# Reading an antibody interface on a Lactobacillales acyltransferase

The starting design is an antibody Fv whose heavy chain (HC) and light chain (LC) rest against loops and strands of an acyltransferase from Lactobacillales. Nothing here has been assayed: every structure and every effect on binding is a model's prediction.

Target sequence: MLVEKSGKVIIGNRVFFNNFCSINAMLSVTIDDDCIFGENVKIYDHNHCYQDRSQSISKQGFSTAAIQIGRNCWIGSQVTILKGVTIGDNSIIGAGVVVYQDVPENSIILSNGEIRKYG

Starting design: VH: EVQLVQSGAEVKKPGASVKVSCKASGYTFDLYTFHWVRQAPGQGLEWIGGISLLFGYRVYRRKFQGRVTMTADTSTSTVYMELSSLRSEDTAVYYCARYDLLEKEEVWGQGTLVTVSS VL: DVQVTQSPSSLSASVGDRVTITCRSSQSPPKRIFLLGLSWYLHKPGKAPQLLIYEVSKRASGVPDRFSGSGSGTDFTLTISSLQPEDFATYYCMQSDFFRLTFGQGTKVEIK

Numbering runs sequentially along each chain, without an antibody scheme.

In CDR-H2, HC L54 and F55 lie against target I92, with HC F55 also meeting target W74. The backbone of this loop hydrogen-bonds to target S77 and A95. HC L31 touches target L110, and HC L102 covers target I108 and Y118.

LC F34, L35 and F99 gather around target W74, while LC F98 meets target F16 and I36. LC R32 forms a salt bridge with target D34. Each variant is built from and compared with the best design so far, called the parent.

## Around target W74 and I36

What is the expected affinity change for HC F55N? A large decrease. The parent's phenylalanine contacts target W74 and I92, whereas the variant cannot be placed reliably. A small polar amide is probably a poor partner for these hydrophobic neighbours.

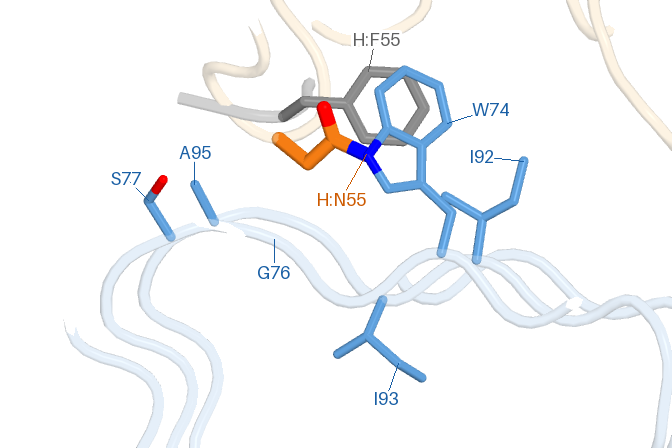
HC F55N is shown near target W74, S77 and I92, with the old side chain gray, the new one orange and target residues blue. Throughout, dashed lines are the polar contacts of just the one model drawn; a bond that most other predictions lack is treated as absent in the text.

Is LC L35V predicted to bind more strongly? No, it appears comparable, so the parent stays. Valine in this CDR-L1 position still reaches target W74, suggesting that a shorter aliphatic group suffices. The hydrogen bond from HC G56 to target S77 disappears without evident penalty.

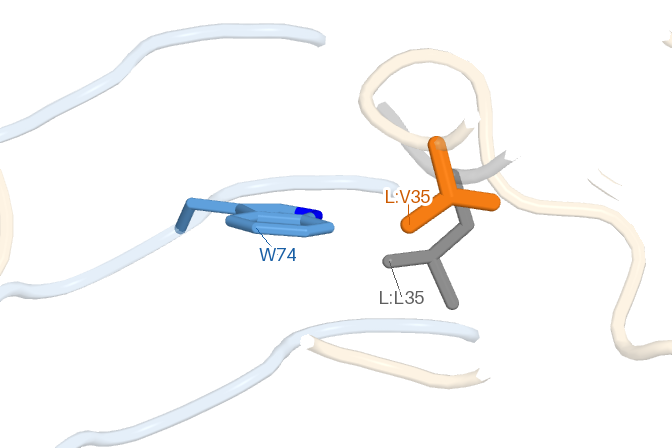
LC L35V is shown beside target W74.

Does pairing HC L53I with LC F98W cost us anything? Yes, predicted binding falls. In the parent, HC L53 of CDR-H2 only grazes target A95 and S111, while LC F98 of CDR-L3 rests on target F16 and I36. Tryptophan may be too bulky there, but the variant's placement is uncertain and either edit could be responsible.

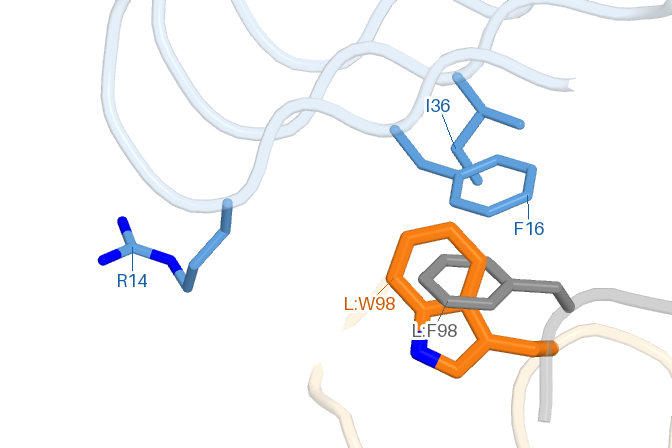
LC F98W is shown with target R14, F16 and I36.

Do HC F55Y and LC F99I together disrupt association? Yes, modelled association weakens. One adds a hydroxyl near target W74 and I92, and the other removes a CDR-L3 ring from target F16 and W74. Either could disturb nonpolar packing, though no dependable structure emerges to show how.

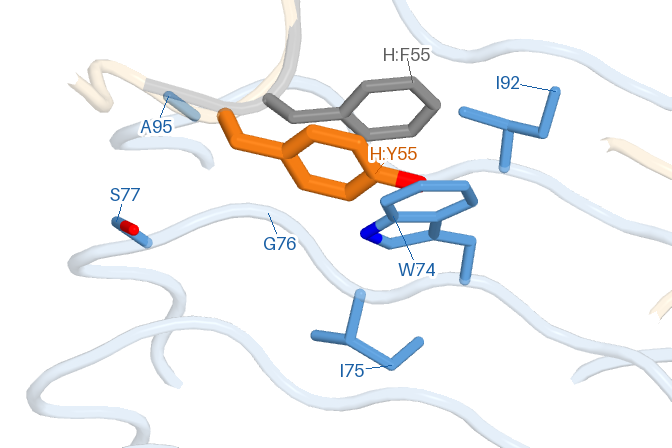
HC F55Y, overlaid on the parent's pose, is shown with target W74, S77 and I92.

Would skipping HC T28Q with LC R32K mean missing a better binder? No, predicted binding declines sharply, and the bound arrangement is unresolved. In the parent, HC T28 of CDR-H1 merely brushes target R116. LC R32, besides its salt bridge, hydrogen-bonds to the backbone of target R14 and D34. Lysine keeps the charge but lacks arginine's broad array of donors, a plausible cause that this pair cannot isolate.

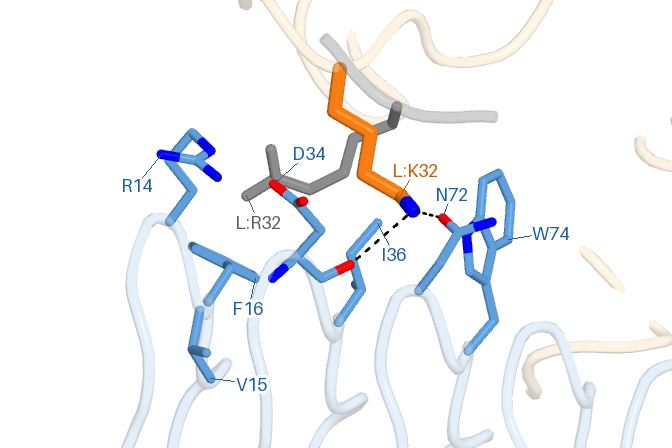
LC R32K is shown with target R14, D34 and I36.

## CDR-H1 and the CDR3 loops

What affinity change should we expect from HC D30E with LC F98P? An increase, and this variant replaces the starting design as parent. HC D30 has no stable partner, but the longer glutamate reaches target L110 and hydrogen-bonds to the side chain and backbone of target S111. LC P98 keeps contact with target I36 while giving up target F16, and LC F99 now touches target I36 too. Added reach and a stiffer loop may both help, so neither edit earns sole credit.

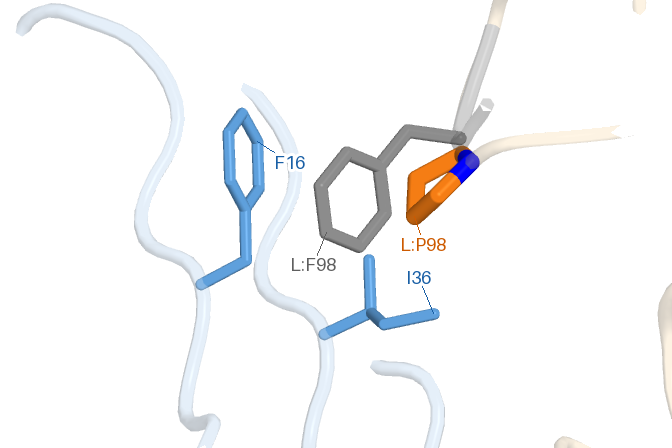
LC F98P is shown with target F16 and I36.

Is HC L102Y predicted to bind more strongly? No, it appears to bind more weakly. Both side chains at this CDR-H3 position lie against target I108 and Y118, so the contacts leave the decline unexplained.

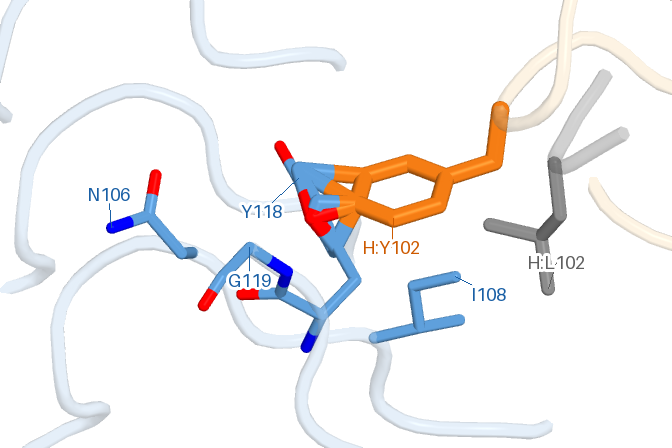
HC L102Y is shown with target I108 and Y118.

Does LC F99Y cost us anything? No, it gains predicted binding and is carried forward. The ring keeps its contacts with target F16, I36 and W74, and tyrosine adds a hydrogen bond to that tryptophan. The benefit may come from adding a polar group without sacrificing packing.

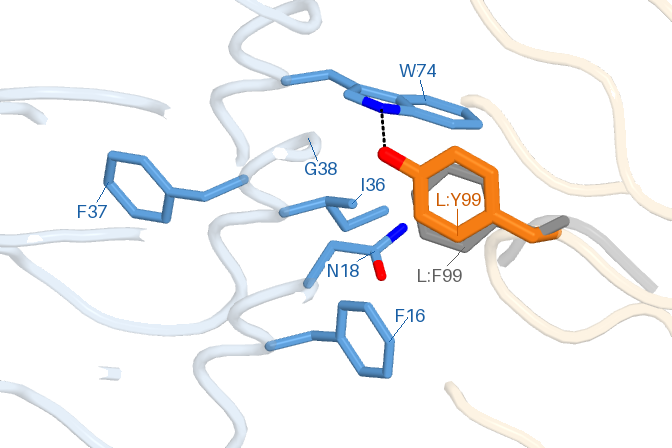
LC F99Y is shown with target F16, I36 and W74.

## The hydrophobic surface from target F16 to I92

Does HC F55Y alone disrupt association? Yes, severely, according to the model. Phenylalanine's packing on target W74 and I92, and its backbone bonding to target S77, give way to an uncertain placement. With the hydroxyl as the only difference, the site seems to reject its extra length or polarity.

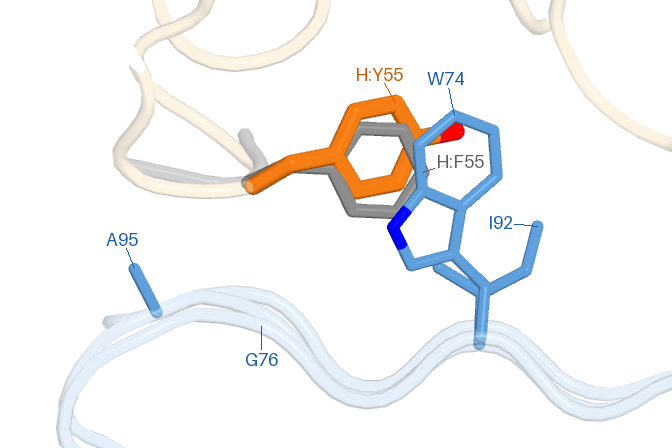
HC F55Y is shown with target W74, I92 and A95.

Would we overlook a better binder by leaving out HC F55W with LC I33S? No, expected binding drops steeply, and no trustworthy pose results. Tryptophan enlarges the ring facing target W74 and I92, while serine removes the CDR-L1 hydrocarbon that rests on target N72 and N90. Crowding, lost packing or both could be at work.

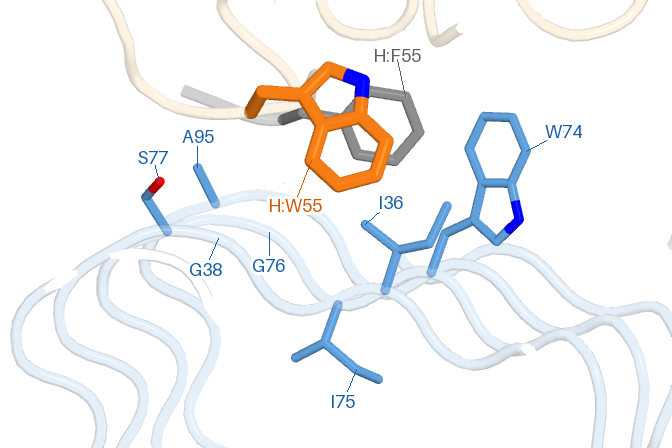
HC F55W is shown with target W74, S77 and A95.

What is the expected affinity change for LC Y99L? A decrease. Leucine retains target F16 but loses target I36 and W74, including the hydrogen bond. LC R32 also stops packing against target D34. An aromatic ring seems better able to span this patch.

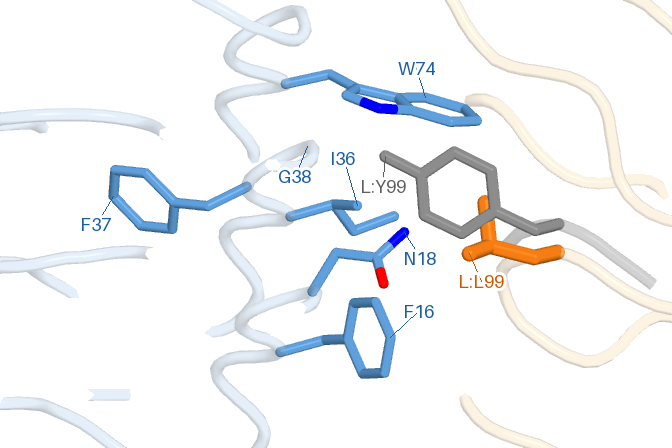
LC Y99L is shown with target F16, I36 and W74.

## The HC loops beside target I92 and A95

Is HC L54S predicted to bind more strongly? No, it appears far weaker. The parent's leucine leans on target I92 while its backbone bonds to that of target A95. The variant has no well-defined position, perhaps because serine offers too little nonpolar surface to seat the loop.

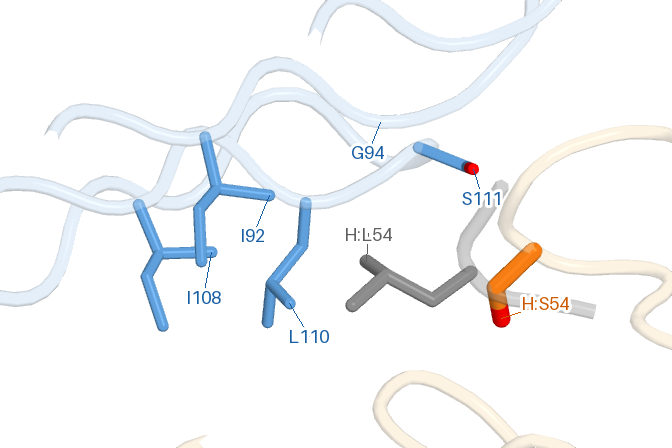
HC L54S is shown with target I92, I108 and L110.

Does HC L54H carry a cost in binding? Yes, a large predicted loss, again without a reliable structure. Histidine brings more bulk toward target I92 than serine does, but it is flat and polar. Together, these variants suggest that leucine's shape and hydrophobicity matter beyond volume alone.

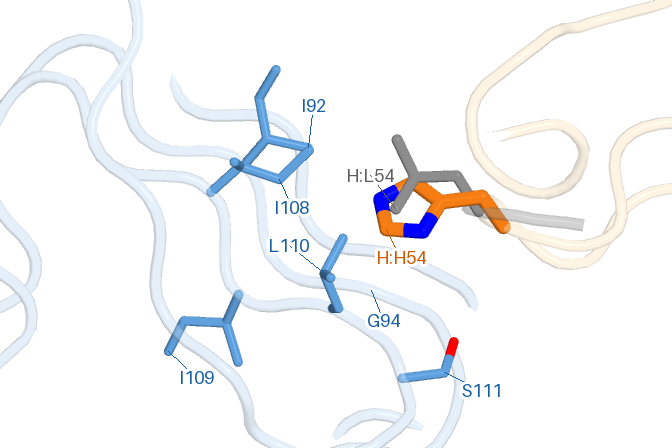
HC L54H is shown with target I92, I108 and L110.

Does HC L101Y disrupt association? No, predicted association is about the same, and the parent is kept. This CDR-H3 residue trades a glancing touch on target I92 for one on target W74. LC Y99 also loses its hydrogen bond to target W74, which cautions against crediting that bond alone for the gain from LC F99Y.

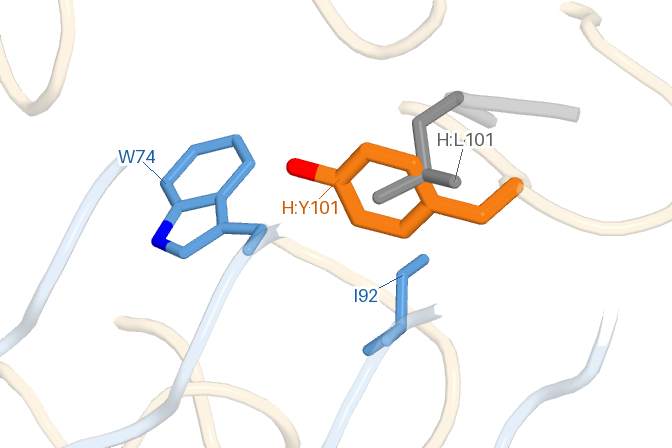
HC L101Y is shown with target W74 and I92.

Would omitting HC G56H mean missing a better binder? No, computed binding declines. Histidine gains contact with target A95, but the glycine's backbone hydrogen bond to target S77 is lost, as is the bond between LC Y99 and target W74. Glycine may permit a CDR-H2 shape that histidine strains.

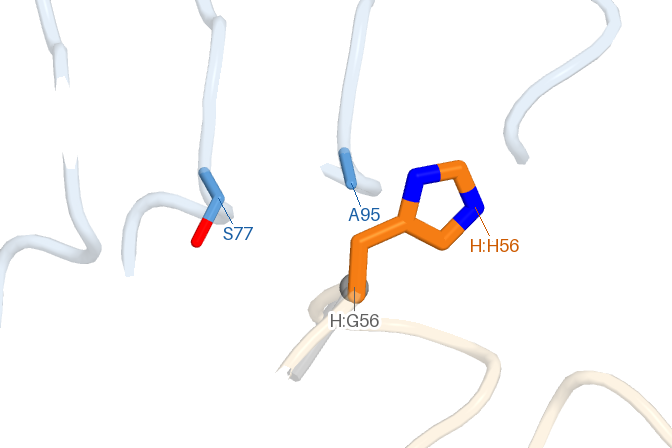
HC G56H is shown with target S77 and A95.

What is the expected affinity change for HC F55L? A large increase, and the edit is kept. Leucine preserves the contact with target W74 and the backbone bonds to target S77. It gives up target I92, while HC L31 gains target I108. Given the results with asparagine and the larger rings, a compact nonpolar side chain may let the HC settle more snugly.

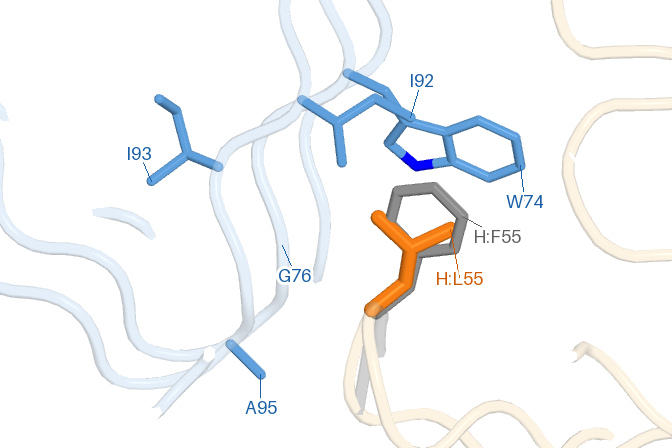
HC F55L is shown with target W74, I92 and A95.

## The whole interface

The best design carries HC D30E, HC F55L, LC F98P and LC F99Y. It is predicted to bind far better than the starting design, and its interface is modelled with confidence.

Final design: VH: EVQLVQSGAEVKKPGASVKVSCKASGYTFELYTFHWVRQAPGQGLEWIGGISLLLGYRVYRRKFQGRVTMTADTSTSTVYMELSSLRSEDTAVYYCARYDLLEKEEVWGQGTLVTVSS VL: DVQVTQSPSSLSASVGDRVTITCRSSQSPPKRIFLLGLSWYLHKPGKAPQLLIYEVSKRASGVPDRFSGSGSGTDFTLTISSLQPEDFATYYCMQSDPYRLTFGQGTKVEIK

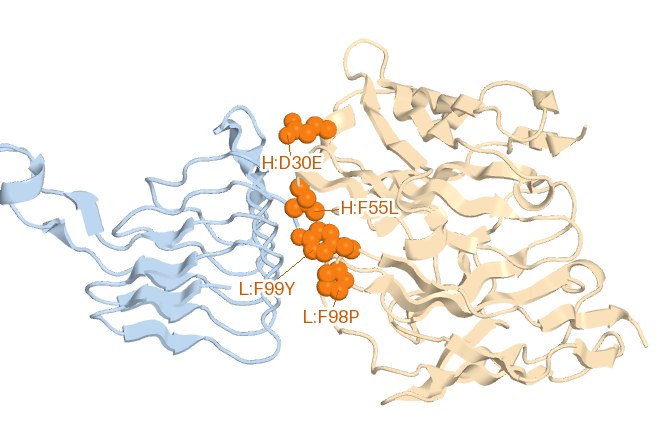
The final complex is shown with the target pale blue, the binder pale orange and the side chains that differ from the start as orange spheres.

For this target, the predictions favor compact hydrophobic packing supported by backbone hydrogen bonds. In CDR-H2, that means HC L54 against target I92, I108 and L110, HC L55 against target W74, and glycine at HC 56, with the backbone bonded to target A95 and S77. HC L31 and L102 extend the nonpolar contact onto the target's strands.

On the LC, they favor tyrosine at 99, spanning target F16, N18, I36 and W74. LC R32 at target D34 is worth retaining, and HC E30 with LC P98 is favored, though the evidence for these comes from paired edits. LC F34 packs broadly but is untested, while LC 35 tolerates valine and HC 101 tolerates tyrosine.

The predictions argue against polar side chains at HC 54, polar groups or enlarged rings at HC 55, histidine at HC 56, tyrosine at HC 102, and giving up the ring at LC 99.